How does a small protein hold on to a surface that is greasy in one place and charged in the next? The target here is a DUF1844 domain-containing protein from Actinomycetota. Its site is mostly helical. Leucines, a methionine and a phenylalanine invite hydrophobic contact, small alanines and serines leave shallow ground between them, and glutamates, an aspartate and a lysine stand close by. A binder must cover the grease without stranding polar groups or crowding like charges. Ours is a nanobody, which reaches the target through three loops, CDR1 to CDR3, and part of its framework. Every structure and every binding effect below comes from modelling, not from an experiment, so read each one as a prediction.

Target sequence: MEGKTGEPSAEEMLEAVRSMKVADLLLSTAATLAQLGFAKLDESTRDLEQARLAIEGMKALLSSLEEAVPAEVLRDFHQVVANLQLSYAKAVE

Starting nanobody, our first parent sequence: EVQLVESGGGLVQAGGSLRLSCVASGITLRYNFMAWYRQPPGNERDWVATILFDTTVYADSVKGRFTVSRDNAKNTLYLQMNSLEPEDTATYYCWDFNFGIWGQGTLVTVSS

Structure prediction before any mutation:
């Protein structure tokens, strides 16, 4: 029976997983945490515990990416963390 | 608000080509883990392809005929479909894994 069940076959899923680079997925996750972090700092949707978690998660992921991604990309993400940290500090004053 | 909007579907003869677009708003696609799915009439959604940065993976049924690409400046994901077959008839959806969001779909009909 063909794979018309709405899900990739087990073989297709394994191929997708095996093809993905770990560094790319970590970077993608860091970018998601950045977007969530800014949303959690926004006055209308503010949740400071979640904002702090997003920032700490980003820092951990970026430390794992040393030498694994282009330096320019890593520098840009560190700038985003700095911006999030500044916004967090202002929100808790 | 986060939205994904597909376009470019239509009626095409077998052997023809179409390019589908998925435009995102409220999120930036550049870093996101994205996919194309399709839902043939009366069936469940089937995975077609995924893309993360420069890594693309395709379902066996579309390899060599379909190409996924991304234009970060336009915040748009593309699906180039060549050598279309009647079995490719479906509503095509883009999917964002990071936020768990479906687009609204665009219908592709391939006539023999």
């Amino acid at each position: 029976m063909e794979g018309k069940t709405g899900e990739p076959s087990a073989e297709e899923m394994l191929e997708a997983v095996r093809s993905m680079k770990v560094a790319d997925l970590l970077l993608s996750t860091a970018a998601t945490l950045a977007q969530l972090g800014f949303a959690k700092l926004d006055e209308s949707t503010r949740d400071l515990e979640q904002a702090r978690l997003a920032i700490e998660g980003m820092k951990a992921l970026l430390s794992s990416l040393e030498e694994a991604v282009p330096a320019e990309v890593l520098r840009d993400f560190h700038q985003v963390v700095a911006n999030l940290q500044l916004s967090y500090a202002k929100a808790v004053e | 608000e986060v939205q994904l909007v597909e376009s470019g579907g239509g009626l095409v003869q077998a052997g023809g080509s179409l390019r589908l677009s998925c435009v995102a708003s409220g999120i930036t696609l550049r870093y996101n883990f994205m996919a194309w799915y399709r839902q043939p009439p009366g069936n469940e959604r089937d995975w077609v392809a995924t893309i993360l940065f420069d890594t693309t993976v395709y379902a066996d049924s579309v390899k060599g005929r379909f190409t996924v690409s991304r234009d970060n400046a336009k915040n748009t994901l593309y699906l180039q479909m060549n050598s279309l077959e009647p079995e490719d008839t479906a509503t095509y959806y883009c999917w964002d894994f990071n936020f768990g969001i479906w687009g609204q779909g665009t219908l592709v009909t391939v006539s023999s």

## F53M + T55S

What if two CDR2 side chains change modestly? In the parent sequence, binder F53 packs on target D24 and L27, and T55 packs on S19 and M20.

Result: The calculation sees practically no difference, and the parent sequence stays. M53 keeps both of its partners, while S55 only grazes S19, K21 and D24. Methionine is also large and hydrophobic, which probably explains why it substitutes well.

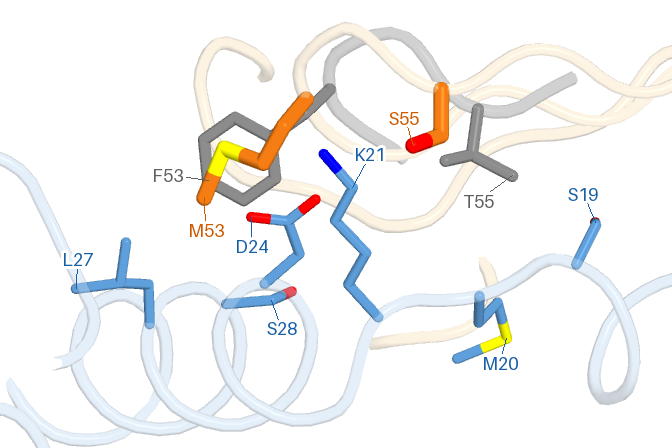
F53M + T55S beside target residues S19, M20, K21, D24, L27 and S28, with the old side chains gray, the new ones orange and the target blue. Each close-up shows one of several predicted models, with close polar atoms joined by dashes; a bond that most other predictions lack is treated as absent in the text.

## L52K + Y58W

Can CDR2 take a positive charge at position 52? L52 packs on target M20, D24 and L25. Y58, also in CDR2, has no steady contact to lose.

Result: The pair is predicted to destabilize the complex severely, and the parent sequence stays. The model finds no dependable arrangement, so new contacts cannot be read. A likely reason is that charged lysine covers M20 and L25 poorly, though the pair does not prove it.

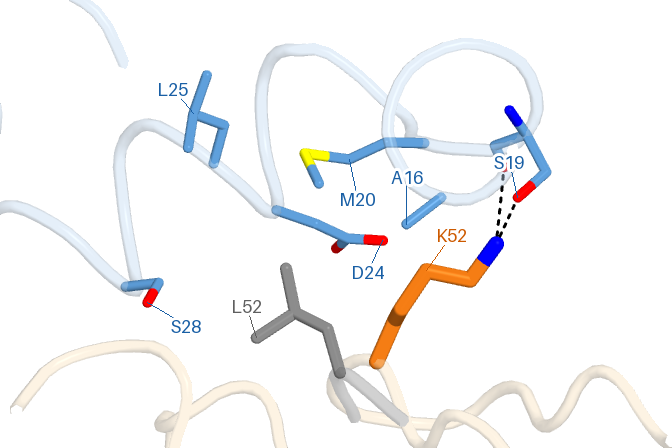
L52K beside target residues A16, S19, M20, D24, L25 and S28.

## Y58N

Does Y58 matter by itself? Here it alone changes, from a large aromatic to a small polar residue, at a spot without steady target contact.

Result: The variant comes out level with the parent sequence, which is kept. N58 has no steady contact either, which fits a position that faces little of the target.

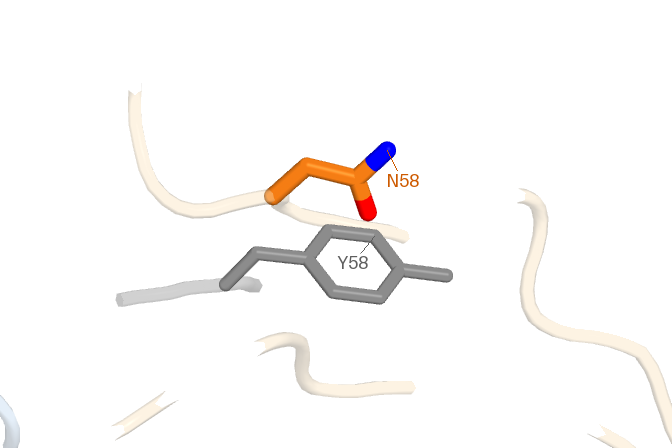
Y58N, with no target residue close enough to be drawn.

## Y58N + N98S

Now keep that mutation and add one in CDR3. N98 hydrogen-bonds to target S28 and T32. Can a shorter serine do the same?

Result: The variant is strongly disfavored by the calculation, and the parent sequence stays. No trustworthy pose emerges. Since Y58N alone is neutral, suspicion falls on N98S, or on the combination. Serine may simply be too short to serve both partners.

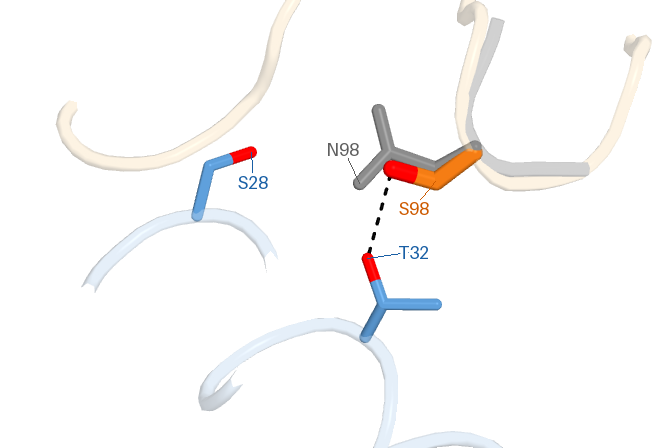
N98S beside target residues S28 and T32.

## Y31H + F33Y

How polar can CDR1 become? Y31 packs on target L27, A31 and F77, and its backbone hydrogen-bonds to S28. F33 packs on M20.

Result: The complex is predicted to be greatly destabilized, so the parent sequence stands. The binding pose is no longer reliable. Both mutations add polarity beside hydrophobic target residues, a plausible cause, but their shares cannot be separated.

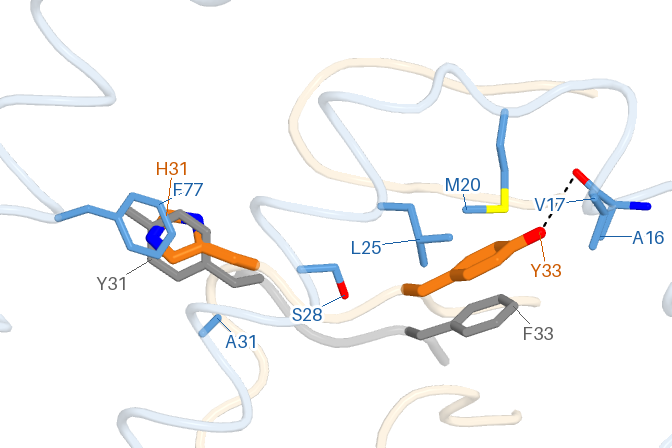
Y31H + F33Y beside target residues A16, V17, M20, L25, S28, A31 and F77.

## V57N

What does position 57 in CDR2 prefer? V57 packs on target E15 and A16, one charged residue and one small one. Asparagine is similar in size but polar.

Result: The mutation is predicted to stabilize the complex, and this variant becomes the parent sequence. N57 still packs on A16 and now hydrogen-bonds to S19. Elsewhere, D60 packs on E12 and F99 on L36. A polar amide probably suits the serine better than valine does.

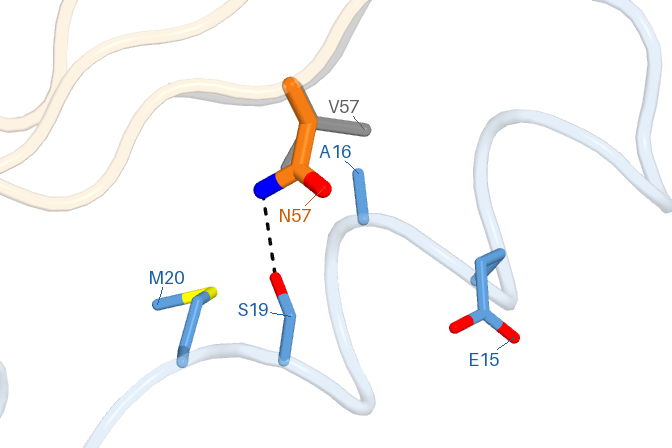
V57N beside target residues E15, A16, S19 and M20.

## L52R + F97I

Would arginine fare differently from lysine at position 52? L52 now packs on target D24 and L25, and D24 is acidic. In CDR3, F97 packs on M13 and becomes isoleucine.

Result: This variant is heavily disfavored by the calculation, and the parent sequence remains. The model cannot place it with confidence. Attraction to D24 may not repay the lost hydrophobic cover on L25, although F97I could contribute.

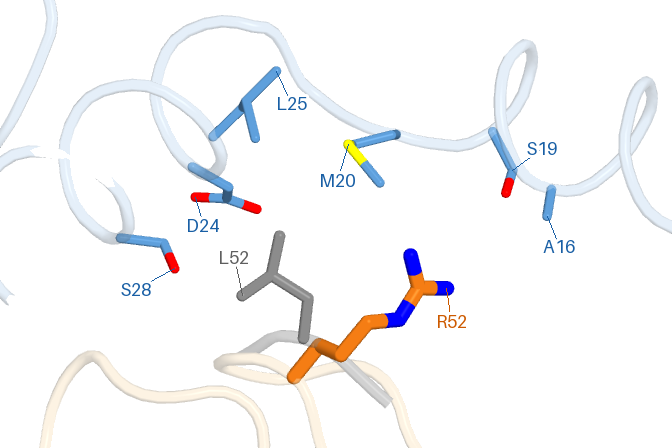
L52R beside target residues A16, S19, M20, D24, L25 and S28.

## Y31S

What is the ring of Y31 worth? The residue packs on target A31 and F77, while its backbone hydrogen-bonds to S28. Serine removes the ring altogether.

Result: The single mutation is predicted to destabilize the complex by a wide margin, and the parent sequence is retained. No credible pose remains. Serine is too small to cover A31 and F77 as tyrosine does, the probable reason.

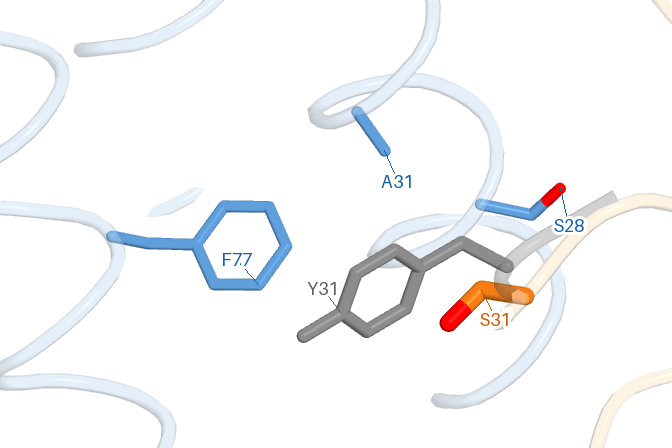
Y31S, laid onto the earlier design's pose, beside target residues S28, A31 and F77.

## Y31F + N98D

Suppose the ring stays and only its hydroxyl goes, while N98 becomes aspartate. Y31 has the contacts just described, and N98 hydrogen-bonds to target S28 and T32.

Result: The pair is very much disfavored by the calculation, and the parent sequence stays. Its pose is too uncertain to interpret. Aspartate swaps a neutral amide for a negative charge, which may upset the hydrogen bonds, but Y31F is not cleared.

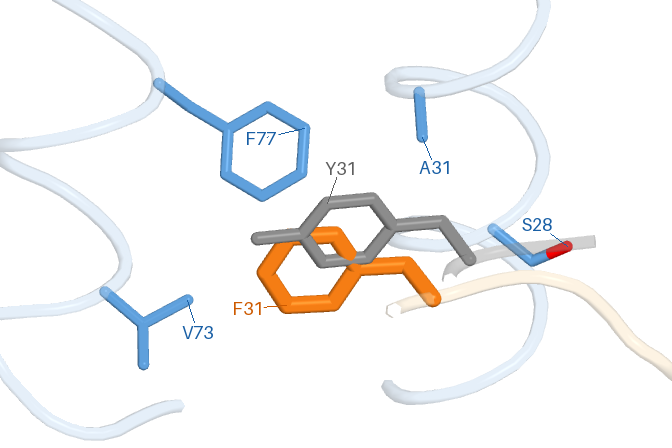
Y31F beside target residues S28, A31, V73 and F77.

## F53L + T55R

Can arginine at position 55 recruit an acidic partner? T55 only grazes target S19, K21 and D24, while F53 packs on D24 and L27.

Result: The variant is predicted to destabilize the complex, and the parent sequence holds. R55 does form a salt bridge with D24, but it also sits against K21, another positive charge. L53 keeps both partners of F53. The pose shifts, and L52 loses L25 while N57 loses A16. Repulsion from K21 may offset the new attraction.

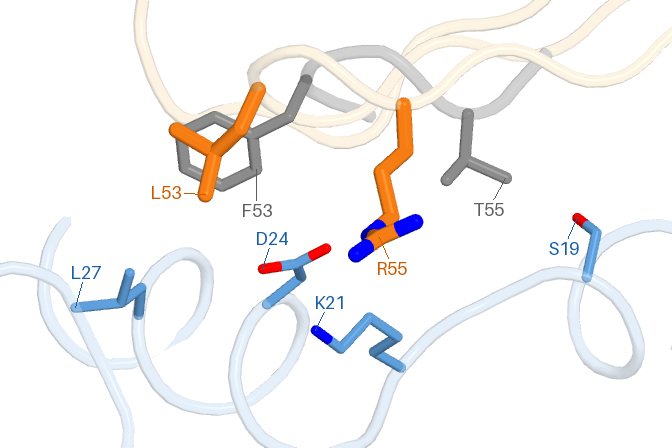
F53L + T55R beside target residues S19, K21, D24 and L27.

## L52R + F53Y

Does arginine at position 52 do better with a tyrosine neighbor? L52 packs on target D24 and L25, and F53 on D24 and L27.

Result: The calculation disfavors this variant strongly, and the parent sequence remains. This time the contacts are visible: R52 packs on M20 and D24 but not L25, and Y53 keeps only L27. The pose shifts, and although Y31 gains L27 and V73, D60 loses E12 and F99 loses L36. Charged arginine again seems a poor match for L25.

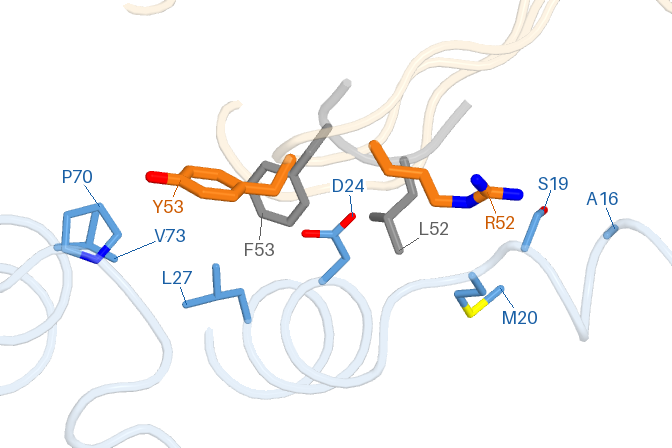
L52R + F53Y beside target residues A16, S19, M20, D24, L27, P70 and V73.

## Y31K

Could a long, charged chain replace the tyrosine in CDR1? Y31 packs on target A31 and F77, with its backbone hydrogen-bonded to S28.

Result: The complex is predicted to be drastically destabilized, and the parent sequence stays. No dependable pose survives. Lysine has length but no aromatic ring, and it brings a charge to hydrophobic surroundings, which likely hurts.

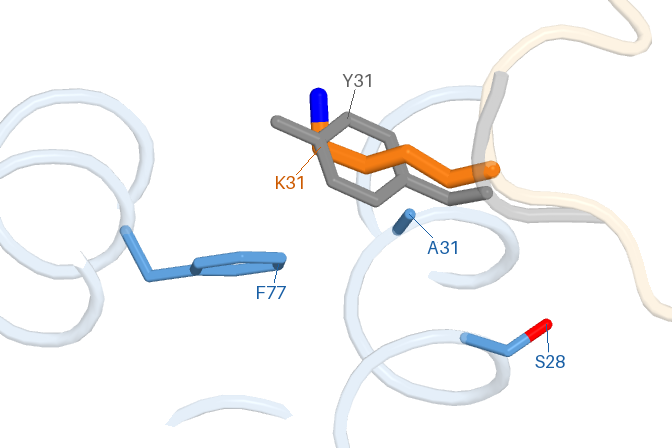
Y31K beside target residues S28, A31 and F77.

## I27L + L52V

If charge is a problem at position 52, is a shorter hydrophobic residue acceptable? L52 packs on target D24 and L25. I27, in CDR1, barely reaches Q35.

Result: This pair, too, is strongly disfavored by the calculation, and the parent sequence is kept. V52 holds D24 but loses L25, perhaps because valine is shorter. The pose shifts, and N57 loses both A16 and S19. A new salt bridge from R45 to E12 does not compensate. L27 in the binder is as peripheral as I27 was.

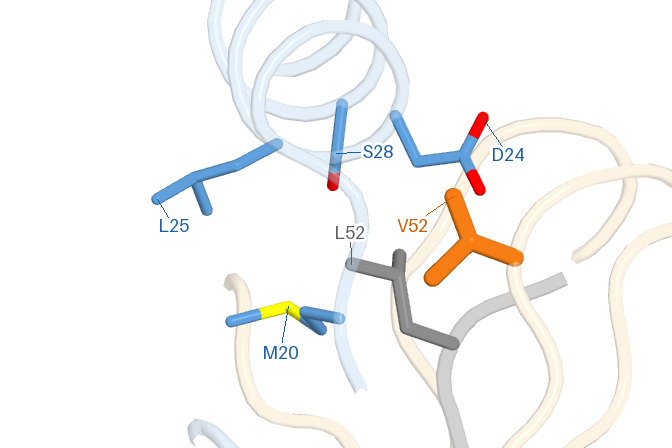
L52V beside target residues M20, D24, L25 and S28.

## F99Y

What does one added hydroxyl do in CDR3? F99 packs on target T32, Q35 and L36.

Result: The mutation is predicted to destabilize the complex, and the parent sequence stays. Y99 hydrogen-bonds to Q35, but the former packing is gone. The pose shifts, and N57 leaves A16. One polar contact may not repay the hydrophobic contact given up.

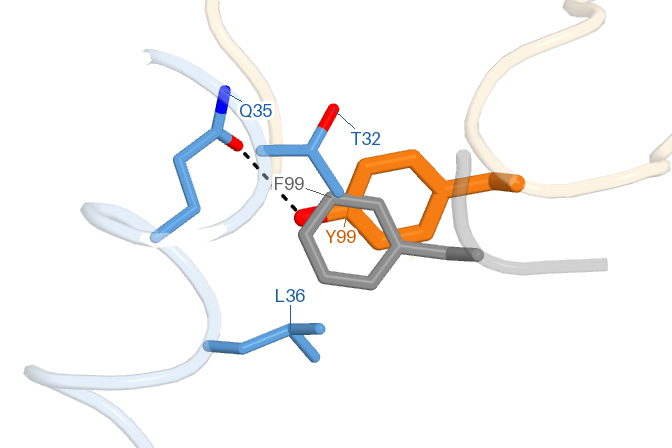
F99Y beside target residues T32, Q35 and L36.

## N32K + F97R

Can two positive charges help at the edges of the contact? N32, in CDR1, only brushes target S28, T32 and Q35. F97, in CDR3, packs on M13.

Result: The variant is disfavored by the calculation, and by a large margin, so the parent sequence stays. No reliable pose is found. Arginine is a doubtful partner for hydrophobic M13, but the two mutations cannot be told apart.

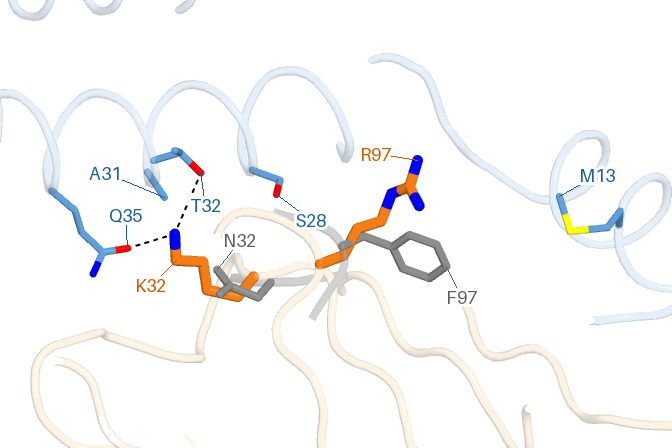
N32K + F97R beside target residues M13, S28, A31, T32 and Q35.

## F53G + F97H

What if two aromatic contacts are given up? F53 packs on target D24 and L27, and F97 packs on M13. Glycine has no side chain, and histidine is more polar than phenylalanine.

Result: The pair is predicted to stabilize the complex and becomes the parent sequence. G53 merely grazes D24, and H97 has no steady contact. In return, Y31 packs on L27 and K63 forms a salt bridge with E15. Removing the bulk of F53 may give Y31 room at L27, though the pair leaves the credit unassigned.

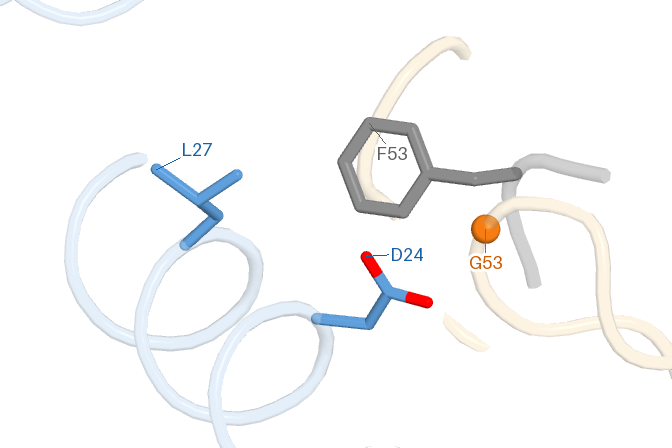
F53G beside target residues D24 and L27.

## N32A + F99L

Can CDR1 and CDR3 both be trimmed? N32 barely reaches target S28, and F99 packs on T32 and Q35.

Result: The calculation favors this variant, which becomes the parent sequence. L99 keeps T32, and A32 has no steady contact. F33 now packs on L25 and N98 on T32, while Y31 gives up A31 and its backbone hydrogen bond to S28. Smaller side chains may let the neighbors settle closer, but neither mutation can claim the gain.

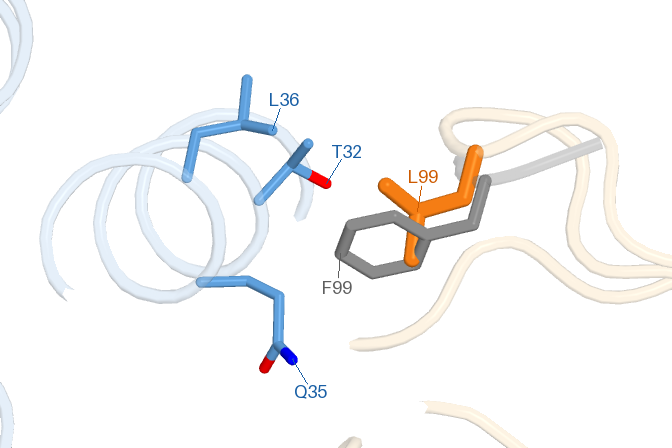
F99L beside target residues T32, Q35 and L36.

## N57R

Would a longer polar chain improve on N57? Asparagine packs on target A16 and hydrogen-bonds to S19.

Result: The mutation is predicted to destabilize the complex, and the parent sequence stays. R57 hydrogen-bonds to the backbone of E12 and packs on E15 and A16, but S19 is lost, and D60 no longer packs on E12. The contacts explain this only partly; arginine may be too large for the spot.

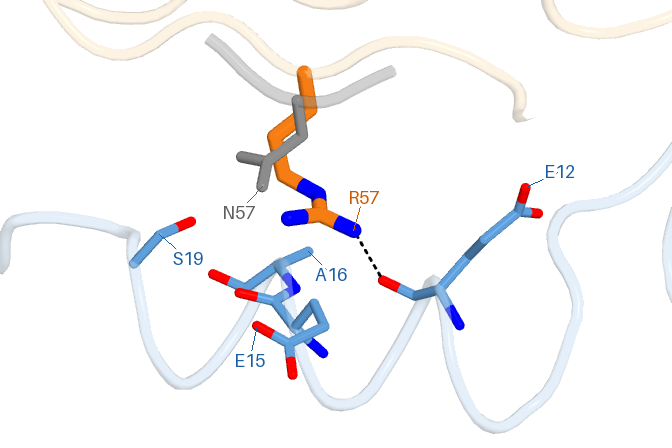
N57R beside target residues E12, E15, A16 and S19.

## Y31R + N57Y

Finally, what if the two positions take on new characters together? Y31 packs on target L27, V73 and F77, and N57 has its contacts with A16 and S19.

Result: The pair is disfavored by the calculation to a large degree, and the parent sequence is unchanged. R31 keeps V73 and F77 but loses L27. Y57 packs on S19 and M20 without the hydrogen bond. Losing tyrosine's ring at 31 and the compact amide at 57 may both matter.

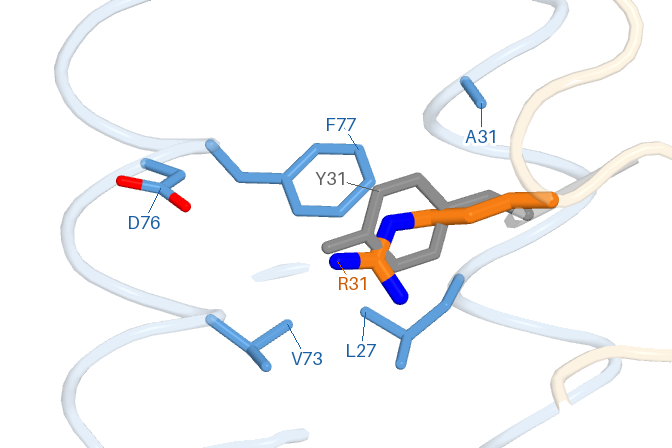
Y31R beside target residues L27, A31, V73, D76 and F77.

## What this target asks of a binder

The best design overall is the variant that N32A + F99L produced, which also carries V57N, F53G and F97H. It is predicted to bind far better than the starting nanobody.

Final sequence: EVQLVESGGGLVQAGGSLRLSCVASGITLRYAFMAWYRQPPGNERDWVATILGDTTNYADSVKGRFTVSRDNAKNTLYLQMNSLEPEDTATYYCWDHNLGIWGQGTLVTVSS

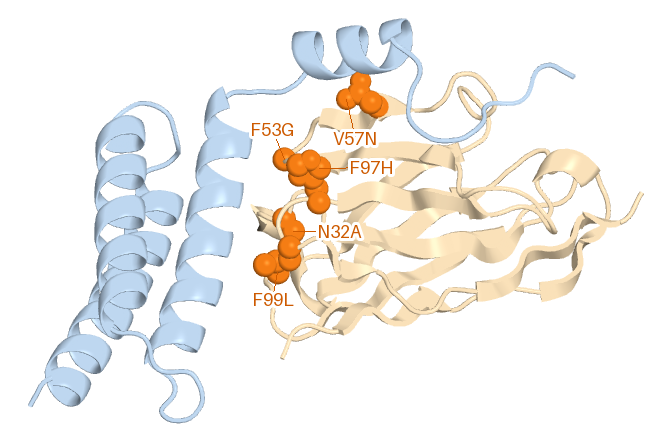
The whole final complex, with the target pale blue, the binder pale orange, and the side chains that differ from the start shown as orange spheres.

Which positions carry the interface? In CDR1, the predictions favor tyrosine at 31, over target L27, V73 and F77. Serine and lysine each fail there alone; histidine, phenylalanine and arginine fail only in pairs, so their verdicts are less certain. F33 adds hydrophobic contact with M20 and L25.

In CDR2, position 52 appears to want leucine, against M20, D24 and L25. Lysine, arginine and valine all do badly, though always with a partner mutation. Position 57 favors a compact polar residue: asparagine beats valine and arginine, packing on A16 and hydrogen-bonding to S19.

In CDR3, N98 hydrogen-bonds to S28 and T32, and the replacements tried, both in pairs, fare poorly. Position 99 favors a hydrophobic side chain over tyrosine, and leucine does well alongside N32A.

Where is there freedom? Position 58 tolerates asparagine, and 53 can give up its ring, at least together with F97H.

What should be avoided? The predictions speak against charge at 31 and 52, and against arginine at 55, where K21 lies close. They also warn that one new salt bridge or hydrogen bond rarely pays for a shifted pose and lost hydrophobic packing.